Biochemist: The target is a bacterial D-aminoacyl-tRNA deacylase, an enzyme that removes D-amino acids from mischarged tRNAs.

Its sequence is: MKIVVQRSLQSSVTVNNEVVGTIPKGMVLLVCMEKSDTDQSVQKAAEKILNLRIFSDSEGRMNENISKSGGEILAVSQFTLSWPGKKGNRPSFDNSMEPELANNFFEKFCNLLERSIVVKKGIFGENMQVTIGNDGPVTFFLEF

The starting binder is an antibody Fv: VH: EVQLVESGGGLVQPGGSLRLSCAASEFTISDYLMSWVRQAPGKGLEWVSVIAIAGQTKYADSVKGRFTISRDSSKNTLYLQMNSLRAEDTAVYYCARADMLDGMDYWGQGTLVTVSS VL: DIQMTQPPSPLFASVGDRVTITCRASQSILLMLAWYQQKPGKAPKLLIYKADTLQSGVPSRFSGSGSETEFTLTISSLQPDDFATYYCQQYLILRSTFGQGTKVEIK

Computed backbone of the complex, before any changes:
């Protein structure tokens, strides 16, 4: 399971010229479910995301998690992260989880986050315009 | 030790209202998921409502539109406003807490609500 | 909503028996299952969370297993204190649900 985490100011997802998800601040998550992923992968990922200390404390250091900062999560499915990019110039996504199962795992991941944080989502499988107000910038690539 | 103490139960007529309170000690209620769970006499546990850490609320279909969960961080107290009460709302009402990804680790002792003519 | 099904009550057992209680979810709940013990006139007590994690202070004769849709609570050697009603709960989604309960009674 691969996740790109971006610390965010205002961010949104638009589908067919309509905003389907927006957050004022927090994290944007670009989430890829892979063929080897399990329920444990999803659970470990949710725990890591909720506990990441990437928000500023009173002294300007990255010491606070998203709950303490009052941030929200914008979660977007991104199967193209499955391509390692080591060979050729045409992307291949053979390690990406099958779409129906991937959507199921993605929804479970969001459900775990929603216990602690307001979660907004894109629309799985649609063409999306994702506007990301990266705050910092601060970006992480995480694998589970 | 962590404690949860419910109050505000009693006898009420159908269509009446009650407000339940749950006073928390030794932890900050806004750091946890806080739930109401009820148990009718001789019956099993029924989840009623939750307020998540970030303040999102959910309700069982049987109470939606009639009950409102809320919390007051300054008093460290959880509330359940119960309106338009029905006989089937007769139960012991428990408040319970849970951490982000855990079960309900602490429960109060419950407060009895009786809805009867 | 996610329905939780437990076997019919009561379950009759003797002190020293190995007791197994099952719980089935109508859809996958990952590992997001808890087990509770309740005695008459008392609040429920958490035994197991995340399907197999023993709550602090709970005797090691209690164990949990399962994932996705099928879960089991096991009492390895039933003690007099273990005659009670046991509930499973899914908490994958905020709208959580309990099983109907399984009462363990003396044989």
């Amino acid at each position: 399971m691969k996740i790109v985490v971006q610390r965010s100011l205002q961010s949104s997802v638009t589908v067919n010229n309509e905003v389907v998800g927006t957050i004022p601040k927090g994290m944007v998550l670009l989430v890829c479910m892979e063929k080897s992923d399990t329920d444990q992968s999803v659970q470990k990922a949710a725990e890591k995301i909720l506990n990441l200390r990437i928000f500023s404390d009173s002294e300007g250091r990255m010491n606070e998690n998203i709950s303490k900062s009052g941030g929200e999560i914008l979660a977007v499915s991104q199967f193209t992260l499955s391509w390692p990019g080591k060979k050729g110039n045409r992307p291949s996504f053979d390690n990406s989880m099958e779409p129906e199962l991937a959507n199921n795992f993605f929804e479970k991941f969001c459900n775990l986050l929603e216990r602690s944080i307001v979660v907004k989502k894109g629309i799985f499988g649609e063409n999306m315009q994702v506007t990301i107000g990266n705050d910092g910038p601060v970006t992480f690539f995480l694998e589970f | 030790e962590v404690q949860l103490v419910e109050s505000g139960g009693g006898l009420v007529q159908p269509g009446g209202s009650l407000r339940l309170s749950c006073a928390a000690s030794e932890f900050t209620i806004s750091d946890y998921l806080m739930s109401w769970v009820r148990q009718a006499p001789g019956k099993g546990l029924e989840w009623v409502s939750v307020i998540a850490i970030a303040g999102q609320t959910k309700y069982a279909d049987s109470v939606k539109g009639r009950f409102t969960i809320s919390r007051d961080s300054s008093k460290n107290t959880l509330y359940l406003q119960m309106n338009s009460l029905r006989a089937e709302d007769t139960a012991v009402y428990y408040c319970a807490r849970a951490d982000m990804l855990d079960g309900m680790d602490y429960w109060g002792q419950g407060t009895l609500v009786t809805v009867s003519s | 909503d996610i329905q939780m099904t437990q076997p019919p009550s009561p379950l009759f057992a003797s002190v020293g028996d190995r007791v197994t209680i099952t719980c089935r979810a109508s859809q996958s709940i990952l590992l997001m299952l808890a087990w509770y013990q309740q005695k008459p006139g008392k609040a429920p007590k958490l035994l197991i969370y995340k399907a197999d994690t023993l709550q602090s202070g709970v005797p090691s004769r209690f164990s949990g297993s399962g994932s996705e849709t099928e879960f089991t609570l096991t009492i390895s050697s039933l003690q007099p204190d273990d005659f009670a009603t046991y509930y499973c709960q899914q908490y994958l989604i905020l709208r959580s649900t309990f099983g109907q309960g399984t009462k363990v009674e003396i044989k």

Where is the site?

Structural biologist: It is mostly helical. One target stretch runs from Asp39 to Asn51, and another from Phe105 to Ser116, followed by loop residues Ile117 and Val118. Numbering is sequential along each chain, with no antibody scheme. Every structure and effect on binding here is computed rather than measured.

Biochemist: Suppose a candidate has phenylalanine in place of heavy-chain Ala54 and leucine in place of heavy-chain Ala98. Is that an upgrade?

Structural biologist: No, a large predicted downgrade. In the starting design, our baseline, Ala54 rests against target Ile117 and Ala98 just grazes target Arg115. The edited binder cannot be placed reliably. Crowding is plausible, but neither edit can be singled out.

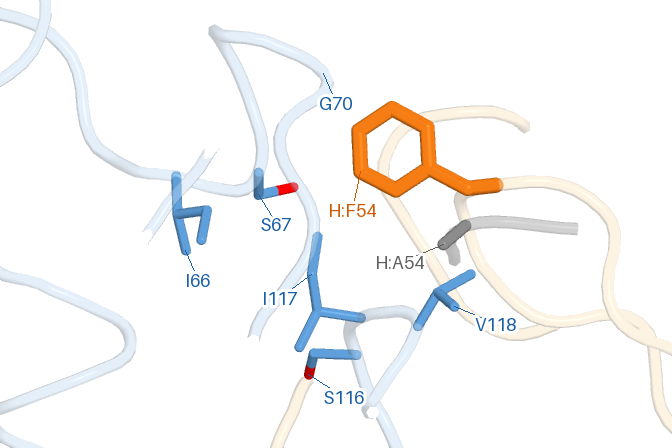
Phenylalanine (orange) in place of heavy-chain Ala54 (gray), with target residues including Ser116, Ile117 and Val118 in blue. Each close-up shows one of several predicted models, with close polar atoms joined by dashes; only those that persist from model to model count as bonds in the text.

Biochemist: Should asparagine in place of heavy-chain Ala52, with glutamine in place of light-chain Leu31, be avoided?

Structural biologist: No, the pair boosts predicted binding and becomes the baseline. Ala52 hardly reaches the target, whereas the asparagine hydrogen-bonds to the backbone of target Glu114 and Arg115. Leu31 lies against target Gln43, and the glutamine makes a backbone hydrogen bond to it. These bonds may outweigh those that heavy-chain Gln56 loses to the target backbone, though this candidate doesn't separate the edits.

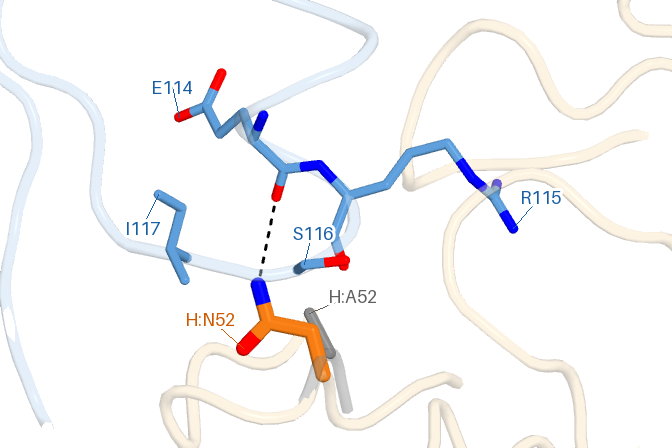
Asparagine in place of heavy-chain Ala52, with target Glu114, Arg115, Ser116 and Ile117.

Biochemist: Does alanine in place of light-chain Leu30 compromise binding relative to the baseline?

Structural biologist: No, it is predicted to match it, and leucine stays. Leu30 touches target Asp39, Lys108 and Leu112, while alanine reaches only Asp39. Light-chain Leu92 picks up contact with target Lys108, which may compensate.

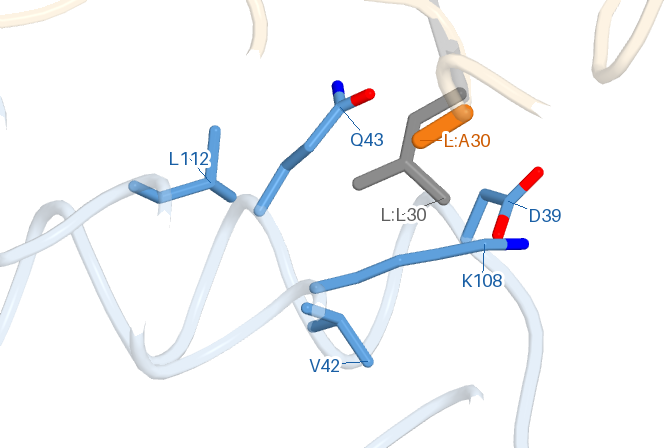
Alanine in place of light-chain Leu30, with target Asp39, Lys108 and Leu112.

Biochemist: Should I expect glutamine in place of heavy-chain Met100, plus asparagine in place of light-chain Ile93, to leave binding intact or change it?

Structural biologist: Expect a change for the better, so both carry forward. Like methionine, Gln100 sits against target Leu50 and makes a backbone hydrogen bond to target Arg115, but its amide adds a bond to target Asn51. Light-chain position 93 touches target Asn111 either way. The added bond is a plausible cause, though either edit could contribute.

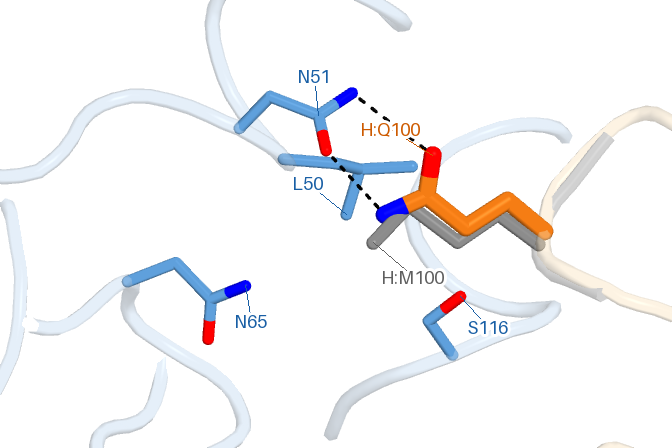
Glutamine in place of heavy-chain Met100, with target Leu50 and Asn51.

Biochemist: Does glutamate in place of heavy-chain Ala54 give better affinity than the baseline has?

Structural biologist: No, poorer predicted affinity. Ala54 now shares a backbone-to-backbone hydrogen bond with target Ser116. Glutamate still touches target Ile117 and bonds to the backbone of target Val118, but the Ser116 bond goes. That loss, or the cost of partly burying a charge, may exceed the gain.

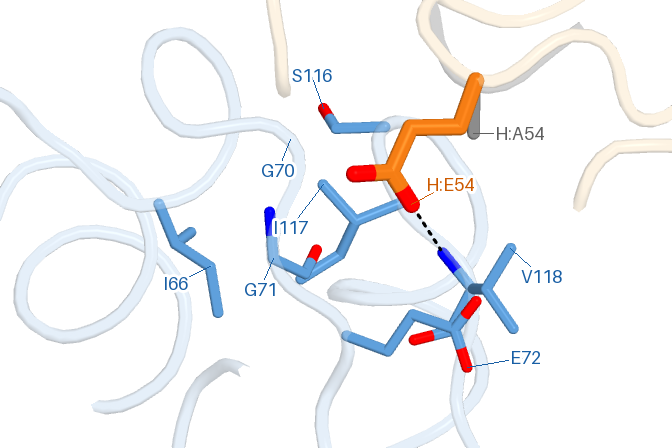
Glutamate in place of heavy-chain Ala54, with target Ser116, Ile117 and Val118.

Biochemist: Can you tell me whether glutamine in place of light-chain Lys50 improves or worsens binding?

Structural biologist: Neither; the prediction looks neutral, and lysine stays. Its salt bridge to target Glu47 gives way to a faint contact with target Gln43, and light-chain Gln31 loses a hydrogen bond there. The bridge may be worth little, as is common when water competes for the charges.

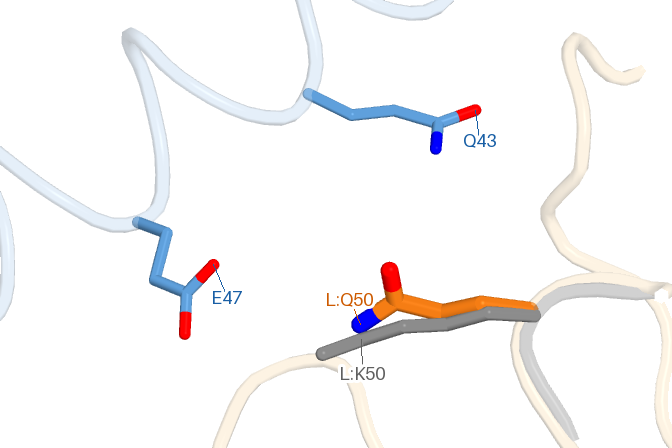
Glutamine in place of light-chain Lys50, with target Gln43 and Glu47.

Biochemist: Suppose we have phenylalanine in place of heavy-chain Leu33 and histidine in place of light-chain Tyr91. Would that be an upgrade?

Structural biologist: No, a steep computed downgrade. Both original residues press against target Arg115, and Tyr91 also makes a backbone hydrogen bond to it. Disturbing the arginine's surroundings may be costly, but there is no trustworthy structure to show how.

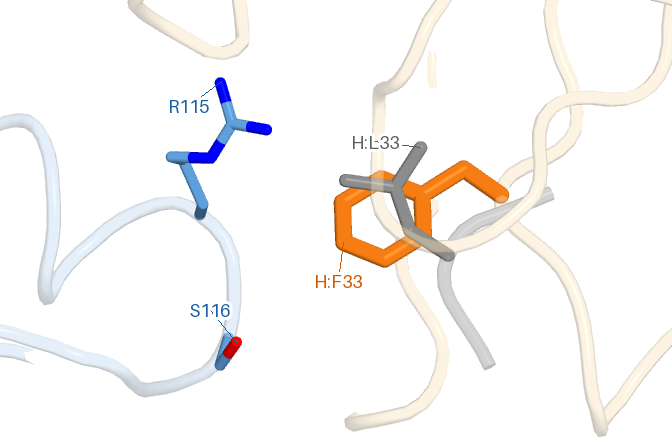
Phenylalanine in place of heavy-chain Leu33, with target Arg115 and Ser116.

Biochemist: Should I avoid isoleucine in place of light-chain Leu30 together with valine in place of light-chain Leu94?

Structural biologist: Yes, predicted binding drops. In this baseline, Leu30 spans target Asp39, Val42, Gln43, Lys108 and Leu112. Isoleucine misses Val42 and Gln43, and light-chain Gln31 also lets go of that glutamine. Valine keeps Leu94's contact with target Arg115. Both new side chains branch close to the backbone, which may fit less well at either position.

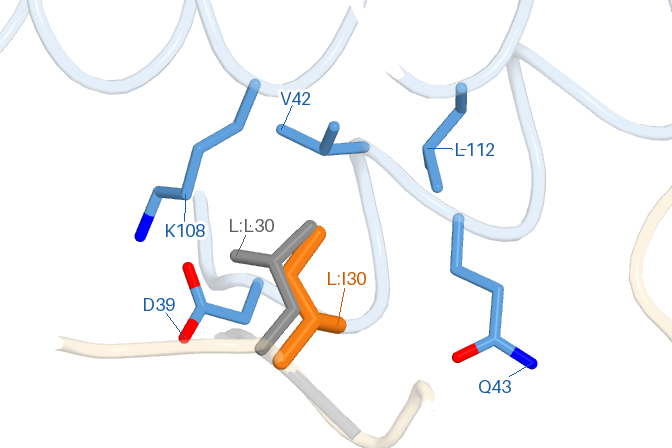
Isoleucine in place of light-chain Leu30, with target Asp39, Val42, Gln43, Lys108 and Leu112.

Biochemist: Does phenylalanine in place of light-chain Leu30, with glutamine in place of light-chain Leu94, compromise binding?

Structural biologist: Yes, severely, by prediction. The ring keeps most of Leu30's partners but loses target Gln43. Its light-chain neighbours Ser28 and Gln31 lose hydrogen bonds to target Lys108 and Gln43, perhaps because the loop shifts. Gln94 stays against target Arg115 and adds a bond to the backbone of target Glu114, but its own effect is unresolved.

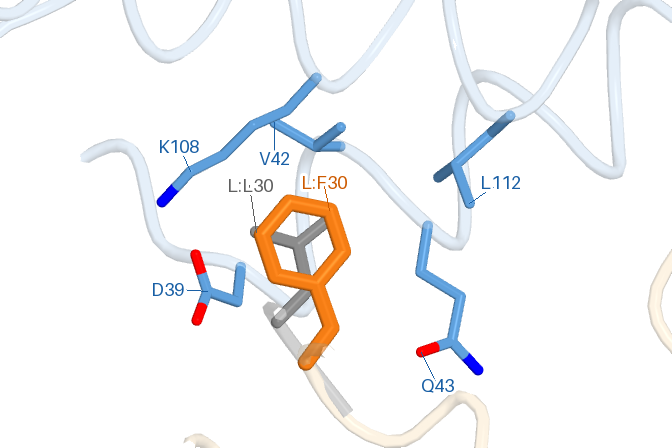
Phenylalanine in place of light-chain Leu30, with target Asp39, Val42, Gln43, Lys108 and Leu112.

Biochemist: Would isoleucine in place of light-chain Ser28 and asparagine in place of light-chain Leu30 leave binding intact, or change it?

Structural biologist: Change it, much for the worse in the model. Ser28's hydrogen bond to target Lys108 disappears, and isoleucine finds no lasting partner. Asn30 touches only target Asp39, and light-chain Gln31 detaches from target Gln43. Alanine at position 30 has similarly sparse contact without a penalty, so asparagine's polarity, the isoleucine or the detachment may matter more.

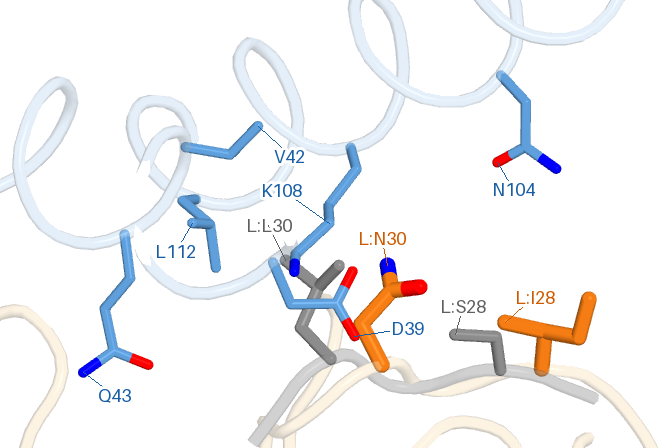
Asparagine in place of light-chain Leu30 and isoleucine in place of light-chain Ser28, with target Asp39, Gln43 and Lys108.

Biochemist: Does phenylalanine in place of heavy-chain Leu33, on its own, give better affinity?

Structural biologist: No, far poorer computed affinity. The ring keeps leucine's contact with target Arg115 and adds target Ser116. However, heavy-chain Asn52 switches its hydrogen bond from the backbone of target Glu114 to that of Arg115, and heavy-chain Ala54 loses its bond to Ser116. The bulk seems to displace the neighbouring loop, and could suffice to explain the earlier pairing with histidine.

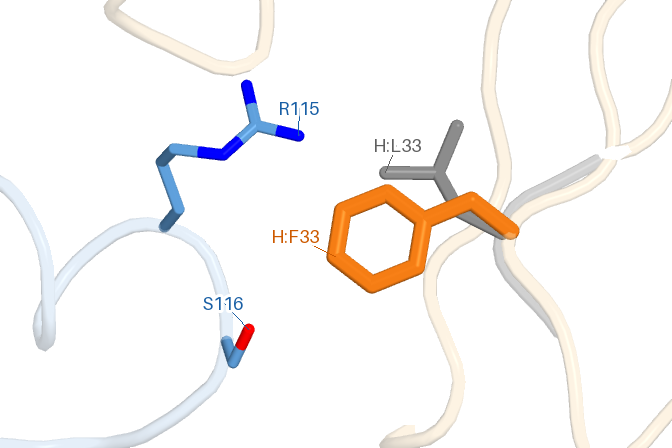
Phenylalanine in place of heavy-chain Leu33, with the old binder laid onto the new pose beside target Arg115 and Ser116.

Biochemist: Does lysine in place of heavy-chain Leu33, with phenylalanine in place of light-chain Leu30, improve or worsen binding?

Structural biologist: It worsens predicted binding greatly. One edit puts a positive charge where leucine meets target Arg115, and the other puts a ring where leucine fits between target Val42 and Leu112. Repulsion and crowding are both plausible, but no dependable complex emerges to distinguish them.

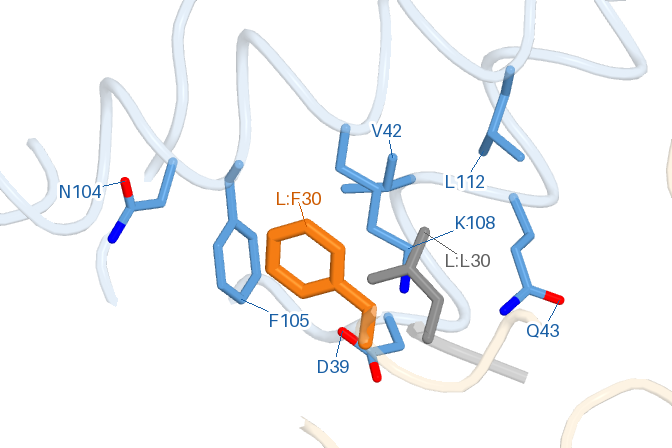
Phenylalanine in place of light-chain Leu30, with target Asp39, Val42, Gln43, Lys108 and Leu112.

Biochemist: Suppose leucine returns in place of light-chain Gln31. Would that be an upgrade?

Structural biologist: No, more of a wash in the prediction, so glutamine stays. Leucine trades hydrogen bonds to target Gln43 for packing across target Asp39, Gln40 and Gln43. This suggests that heavy-chain Asn52 drives the earlier paired gain, although the baseline now differs.

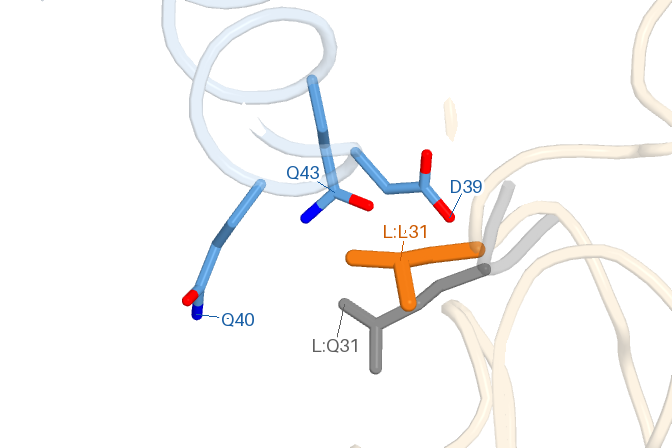
Leucine in place of light-chain Gln31, with target Asp39, Gln40 and Gln43.

Biochemist: Should arginine in place of heavy-chain Asn52, with methionine in place of heavy-chain Gln56, be avoided?

Structural biologist: Yes, modelled binding drops sharply. Arginine keeps the bond to the backbone of target Glu114 but no longer rests on target Arg115, and methionine gives up Gln56's contact with target Val118. Heavy-chain Ala54 also leaves target Ser116 and Ile117. A long, positive side chain near Arg115 may push the loop away, though methionine could share the blame.

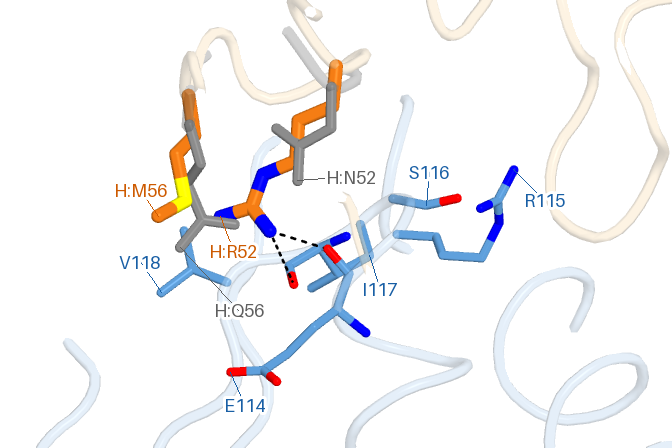
Arginine in place of heavy-chain Asn52 and methionine in place of heavy-chain Gln56, with target Glu114 through Val118.

Biochemist: Does lysine in place of heavy-chain Ala54, with histidine in place of light-chain Lys50, compromise binding?

Structural biologist: Yes, the predicted loss is large. The edits alter the partners of target Ser116, Ile117 and Glu47, and the binder's placement becomes uncertain. Since glutamine at light-chain 50 is tolerated and glutamate at heavy-chain 54 is not, the new lysine is the likelier cause, though that is unproven.

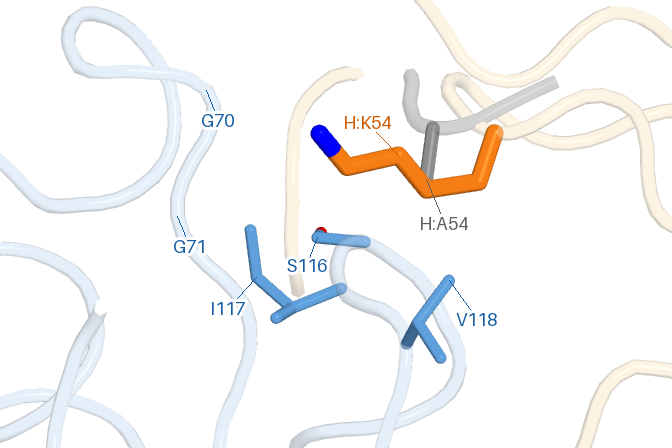
Lysine in place of heavy-chain Ala54, with target Ser116, Ile117 and Val118.

Biochemist: Should I expect glycine in place of light-chain Ser28 to leave binding intact, or change it?

Structural biologist: The predicted change is for the better, and glycine joins the baseline. Serine's hydrogen bond to target Lys108 dwindles to a glancing contact, but light-chain Glu68, in the framework, now forms a salt bridge with that lysine. Light-chain Leu92 also gains contact with target Asn111. Removing the side chain may give the two charges room to meet.

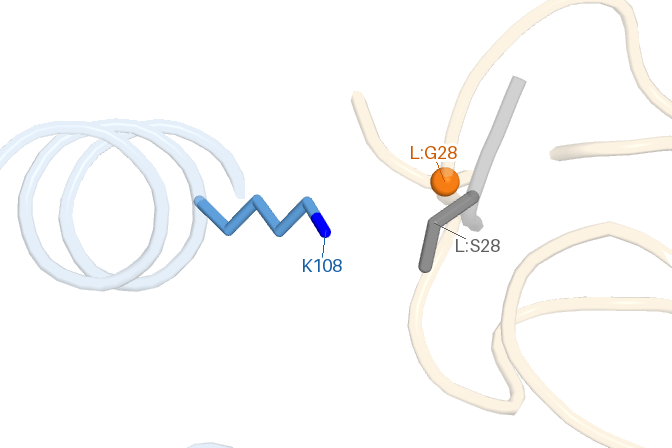
Glycine in place of light-chain Ser28, with target Lys108.

Biochemist: Which design is best overall?

Structural biologist: That candidate, with heavy-chain Asn52 and Gln100 and light-chain Gly28, Gln31 and Asn93. It is predicted to bind far better than the start, with a confidently modelled interface.

Its sequence is: VH: EVQLVESGGGLVQPGGSLRLSCAASEFTISDYLMSWVRQAPGKGLEWVSVINIAGQTKYADSVKGRFTISRDSSKNTLYLQMNSLRAEDTAVYYCARADQLDGMDYWGQGTLVTVSS VL: DIQMTQPPSPLFASVGDRVTITCRASQGILQMLAWYQQKPGKAPKLLIYKADTLQSGVPSRFSGSGSETEFTLTISSLQPDDFATYYCQQYLNLRSTFGQGTKVEIK

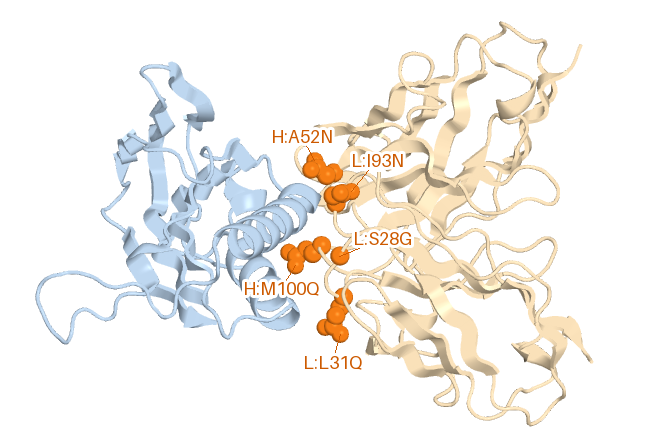
The final complex, with the target pale blue, the binder pale orange and side chains that differ from the start as orange spheres.

Biochemist: So what does this target want from a binder?

Structural biologist: The predictions favor enclosing target Arg115 with heavy-chain Leu33 and light-chain Tyr91 and Leu94, with backbone hydrogen bonds from Tyr91 and heavy-chain Gln100. Target Leu112 is covered by nonpolar side chains: heavy-chain Leu101 and light-chain Leu30, Met32 and Leu92.

Around that core, neutral amides seem to suit heavy-chain 52 and 100, reaching the backbone of target Glu114 and the side chain of target Asn51, though each arrives with a second edit. Small residues are favored at heavy-chain 54 and light-chain 28. The light chain also tolerates alanine at 30, leucine at 31 and glutamine at 50.

The predictions argue most directly against phenylalanine at heavy-chain 33 and glutamate at heavy-chain 54. Paired edits also caution against positive charges at heavy-chain 33, 52 and 54, a ring at heavy-chain 54, and isoleucine, phenylalanine or asparagine at light-chain 30.